# Mutations in a nanobody against a Flavobacteriaceae protein

The target is a nucleotide modification associated domain-containing protein from Flavobacteriaceae.

Target sequence: MNKTIAQYNEVISQCKQLFVSKMTDYGSAWRILRLPSLTDQIFIKAQRIRGLQENKPRKIQEDETAEFVGIVNYSAMALIQIEKGVAQQPDLDTQQATQWYDKVVEQTRQLMEDKTTIMARLGVICESVHLLI

Starting nanobody, numbered sequentially along the chain: QVQLVESGGGLVQAGGSLRLSCGASGTSFSRLSMGWYRQASGKQRELVASISIKGGTNYADSVKGRFTISRDNAKNTVYLQMNSLKPEDTAVYYCKALWMSRFDDSFYWGQGTQVTVSS

All structures and binding outcomes here are computed predictions, with no experimental measurement behind them.

## Step 1: F107G

In the binder's CDR3, F107 rests against target T65, A66 and V69. Replacing it with glycine ranks lower than the starting design, which remains the running best. The variant cannot be placed confidently on the target. Glycine probably leaves this patch uncovered and makes the loop more flexible.

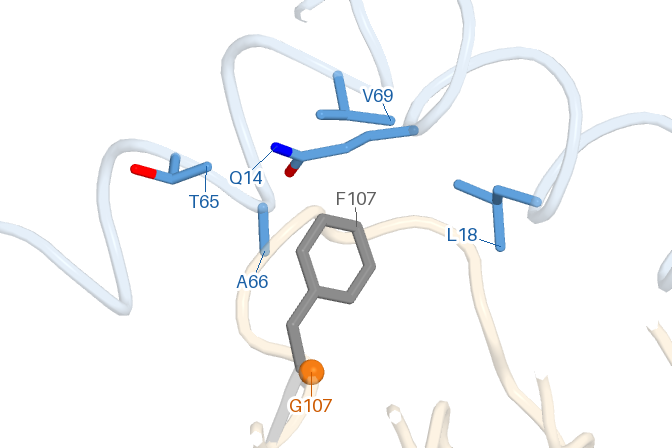
F107G laid onto the earlier pose near target T65, A66 and V69, with the old side chain gray, the new residue orange and target residues blue. These views use one predicted model apiece and draw its polar contacts as dashes; the discussion ignores those that don't recur across predictions.

## Step 2: R102W

CDR3 residue R102 only grazes target K22. With tryptophan here, the modelled interface deteriorates, and the mutation is dropped. No reliable pose emerges, and so marginal an original contact does little to explain the loss.

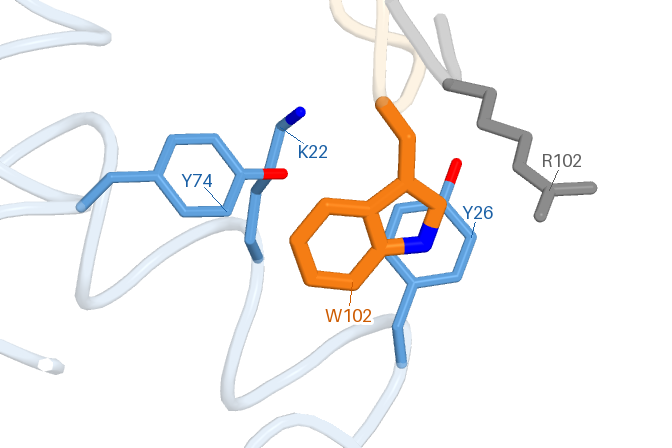
R102W laid onto the earlier pose, with target K22, Y26 and Y74.

## Step 3: M100L and F107L

Two CDR3 residues become leucine: M100, which lies against target L18, S21 and K22, and F107, which covers target T65, A66 and V69. The pair is predicted to destabilize the complex and is discarded. The binding geometry becomes uncertain. Leucine preserves hydrophobicity but may lack methionine's reach or phenylalanine's breadth; either mutation could be responsible.

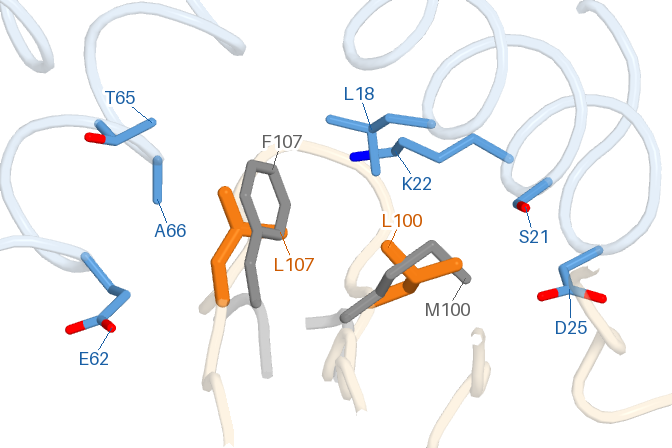
M100L and F107L, with target L18, S21, K22, T65 and A66.

## Step 4: L98Q and D105P

In CDR3, L98 contacts target Q17 and L18, while D105 touches target L18 and forms a salt bridge with K22. The double mutant ranks lower and is set aside. Its placement is unreliable. Glutamine adds polarity beside a leucine, and proline removes a charge while constraining the backbone, so both are plausible liabilities.

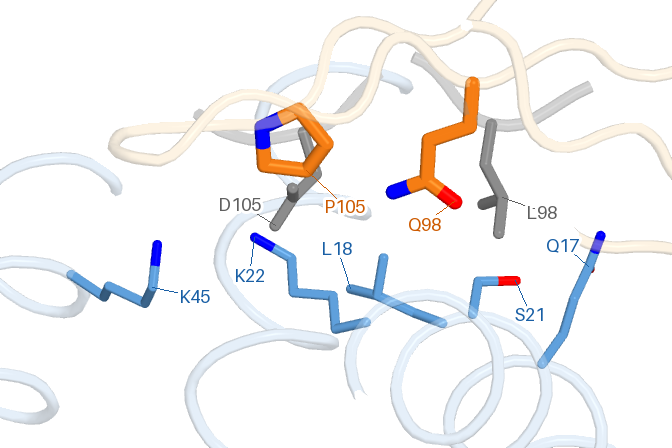
L98Q and D105P, with target Q17, L18 and K22.

## Step 5: K54A and M100D

K54 in CDR2 leans on target D25 and hydrogen-bonds to its backbone, while M100 in CDR3 covers target L18, S21 and K22. With alanine and aspartate in their places, the modelled interface deteriorates, leaving the running best unchanged. No dependable pose is found. Alanine cannot make lysine's side-chain bond, and aspartate puts charge beside target L18, but their effects cannot be separated.

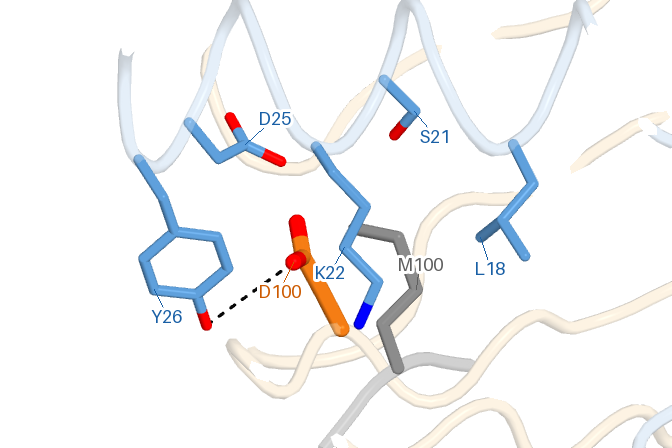
M100D, with target L18, S21 and K22.

## Step 6: N58S and F107M

N58 in CDR2 touches target V20, and F107 occupies the target patch at T65, A66 and V69. Substituting serine and methionine is predicted to destabilize the complex, so neither is kept. The pose is again uncertain. A flexible chain may replace the flat ring poorly, although shortening residue 58 could also contribute.

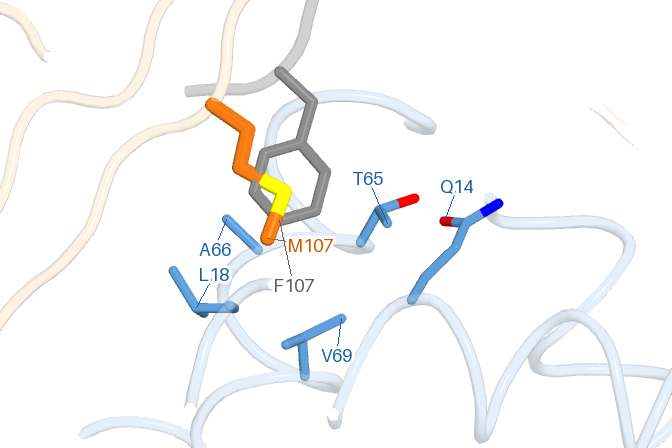
F107M, with target T65, A66 and V69.

## Step 7: F103E and S106K

The backbone of F103 hydrogen-bonds to target K45 and R48, whereas its CDR3 neighbour S106 has no persistent target contact. With both mutations the modelled interface improves, and this variant becomes the running best. E103 retains the backbone bond to R48, though not to K45, and K106 reaches target D63. Each new charge lies near an opposite one on the target, which may help, but no salt bridge appears and neither mutation can be credited alone.

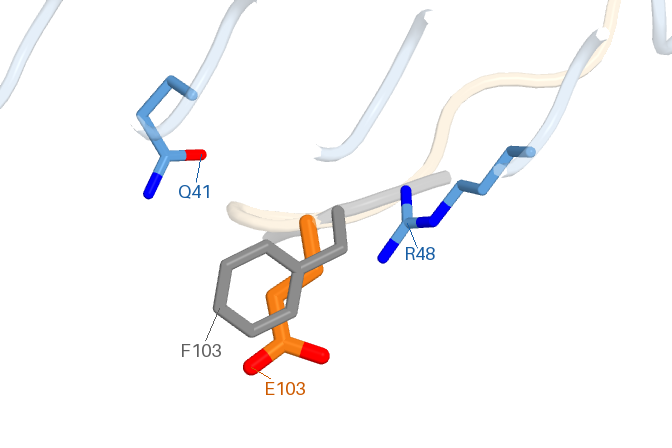
F103E, with target Q41 and R48.

## Step 8: S33H

S33 in CDR1 hydrogen-bonds to target S21. The histidine variant ranks lower than the running best and is not retained. H33 contacts target S21 and D25 and bonds to D25, but binder S52 loses its own bond to D25, and binder L98 loses contact with target Q17. The larger ring seems to gain contacts at its neighbours' expense.

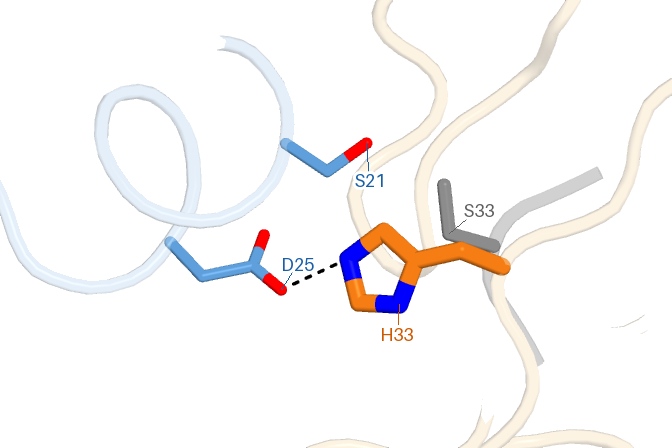
S33H, with target S21 and D25.

## Step 9: Y108I

Y108 in CDR3 makes no lasting contact with the target. Isoleucine here is predicted to destabilize the complex, and tyrosine stays. I108 merely brushes target E62, which does not explain the result. A β-branched residue might support the loop less well than an aromatic one.

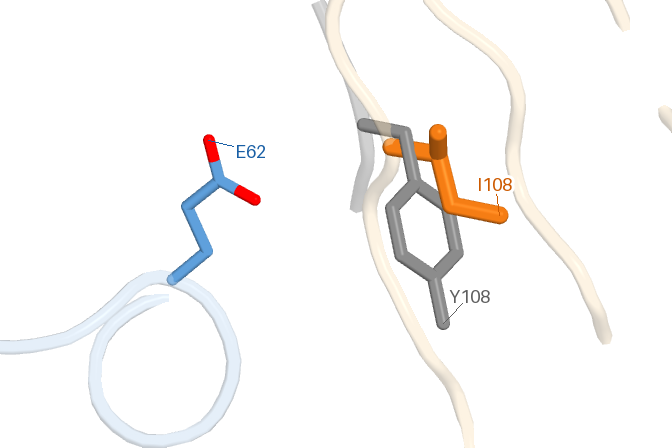
Y108I, with target E62.

## Step 10: Y108F

The same non-contacting tyrosine now becomes phenylalanine. The variant ranks about level with the running best, which is retained. F108 also stays clear of steady target contact. Together with the isoleucine result, this suggests that the ring matters more than the hydroxyl.

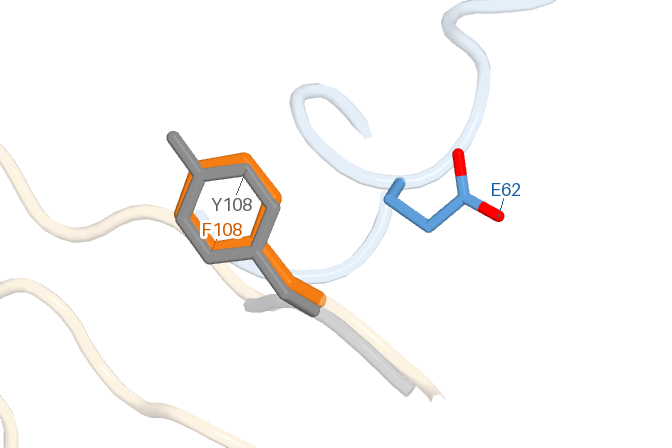
Y108F, with target E62.

## Step 11: L98E

Binder L98, lying against target Q17 and L18, becomes glutamate. The modelled interface deteriorates, and the mutation is rejected. E98 still meets both residues, but binder D105 loses contact with L18. Partly burying a carboxylate beside that leucine is probably costly.

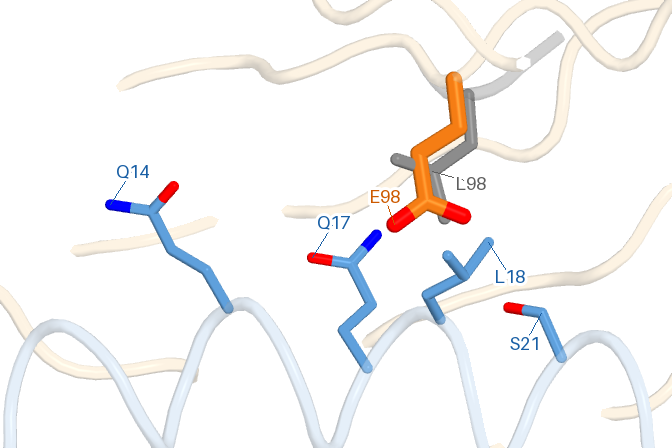
L98E, with target Q17 and L18.

## Step 12: F107N

In the running best, F107 touches target L18 as well as T65, A66 and V69. Asparagine ranks far lower and is discarded. The variant has no trustworthy pose. As with glycine, the likely cause is the loss of a broad nonpolar surface, which a small amide cannot supply.

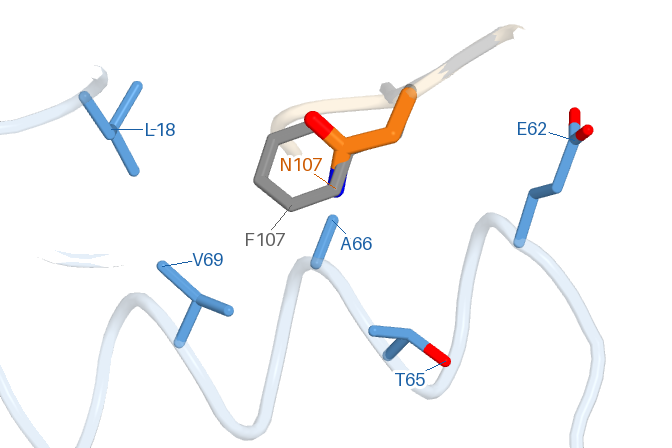
F107N laid onto the earlier pose, with target L18, T65, A66 and V69.

## Step 13: L98I

L98, still against target Q17 and L18, changes to its isomer isoleucine. This is predicted to stabilize the complex and joins the running best. I98 keeps the same partners, while new contacts appear elsewhere: binder R45 forms a salt bridge with target E10, binder S52 meets target S21, and the backbone of binder I53 bonds to target D25. The different branching may seat the nanobody better without sacrificing hydrophobicity.

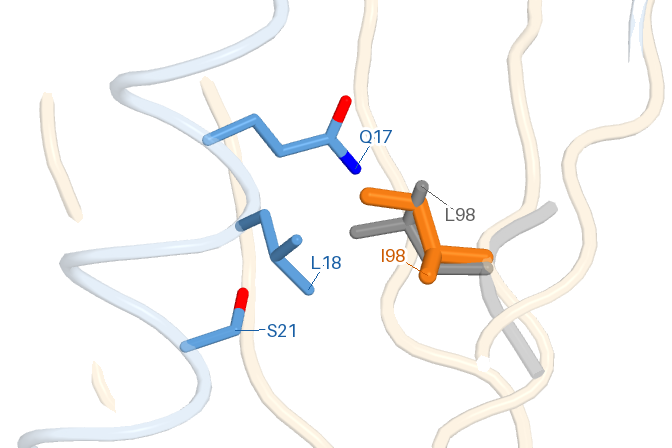
L98I, with target Q17, L18 and S21.

## Step 14: I53R

I53 in CDR2 engages target D25 through a backbone hydrogen bond. Arginine ranks higher and is carried forward. R53 lies along D25 and forms a salt bridge with it, although binder S52 and K54 lose hydrogen bonds to that residue. Pairing the acidic side chain with a positive charge apparently outweighs those losses.

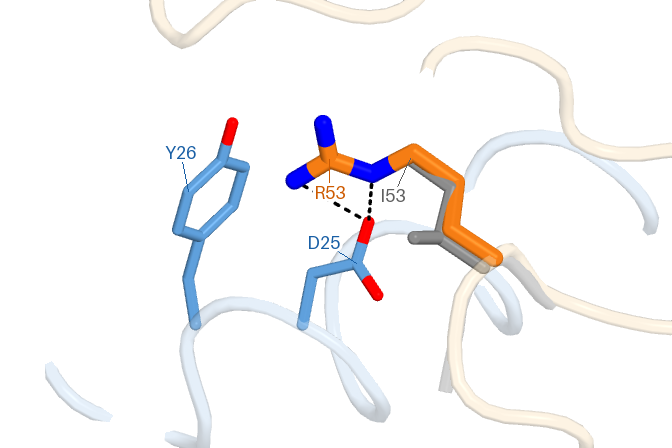
I53R, with target D25 and Y26.

## Step 15: N58L and D104Y

N58 in CDR2 now only skims target K16 and V20, and D104 in CDR3 sits near the like-charged target E67. With leucine and tyrosine, the modelled interface improves, giving a new running best. L58 rests against K16, while Y104 lightly touches target K45, R48 and E67. The binder's framework loses contacts from Y37 to target S13 and W109 to target Q14, along with the R45 salt bridge to target E10. Better packing, relief of repulsion, or both could account for the gain.

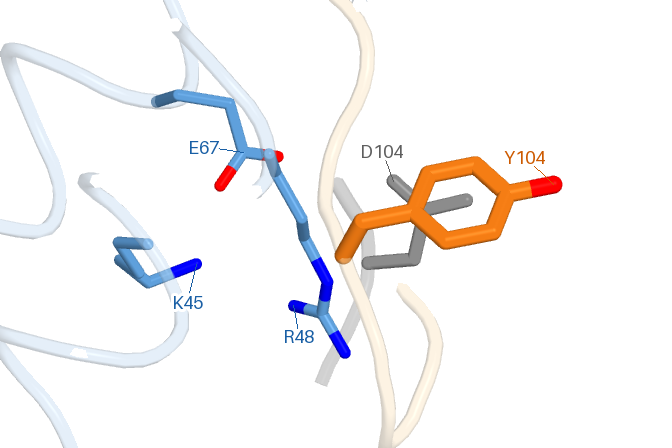
D104Y, with target K45, R48 and E67.

## Step 16: I98V and F107Y

In CDR3, I98 contacts target Q17 and L18, and F107 spans target E62, T65, A66 and V69. Changing them to valine and tyrosine ranks lower, so the running best stands. V98 scarcely reaches its partners, and Y107 loses E62. Binder Y37 and L47 gain contacts with target Q17 and S13 respectively, but hydrogen bonds from binder S33 to target Q17 and binder S101 to target K22 disappear. Valine may be too short, though the added hydroxyl could share the blame.

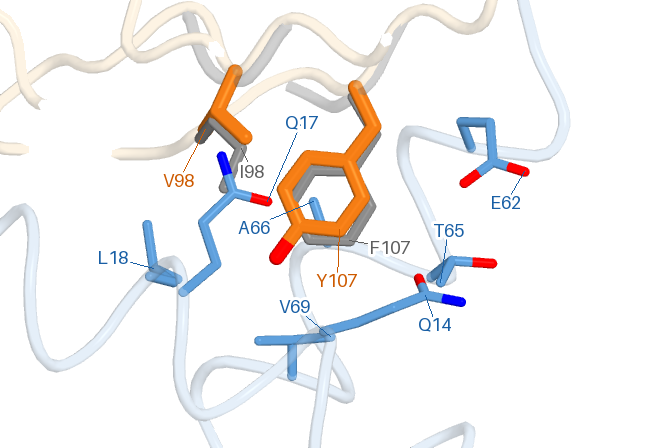
I98V and F107Y, with target Q17, L18, E62, T65, A66 and V69.

## The final design

The best design overall comes from step 15 and carries I53R, N58L, L98I, F103E, D104Y and S106K. It ranks far higher than the start, and its interface is predicted with confidence.

Final sequence: QVQLVESGGGLVQAGGSLRLSCGASGTSFSRLSMGWYRQASGKQRELVASISRKGGTLYADSVKGRFTISRDNAKNTVYLQMNSLKPEDTAVYYCKAIWMSREYDKFYWGQGTQVTVSS

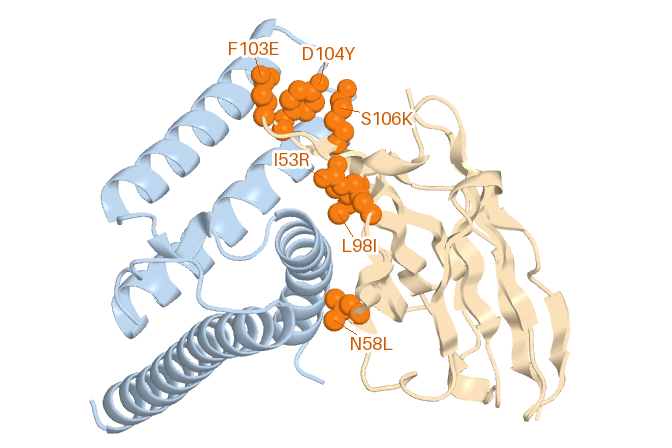
The final complex, with the target pale blue, the binder pale orange and side chains that differ from the start as orange spheres.

## What this target wants from a binder

The predictions favor nonpolar CDR3 side chains against the target's helices: phenylalanine at 107 over T65, A66 and V69, and isoleucine at 98 against Q17 and L18. Binder M100 and the salt bridge from binder D105 to target K22 persist, although both residues were changed only in double mutants.

Around this core, the models prefer arginine at binder position 53 opposite target D25, and serine over histidine at 33, where it bonds to target Q17 and S21. The binder pairs E103 with K106 and L58 with Y104 are favored as combinations, plausibly through better charge matching and packing.

The predictions argue against glycine or asparagine at binder position 107, glutamate at 98, tryptophan at 102, and isoleucine at 108, where either tyrosine or phenylalanine serves.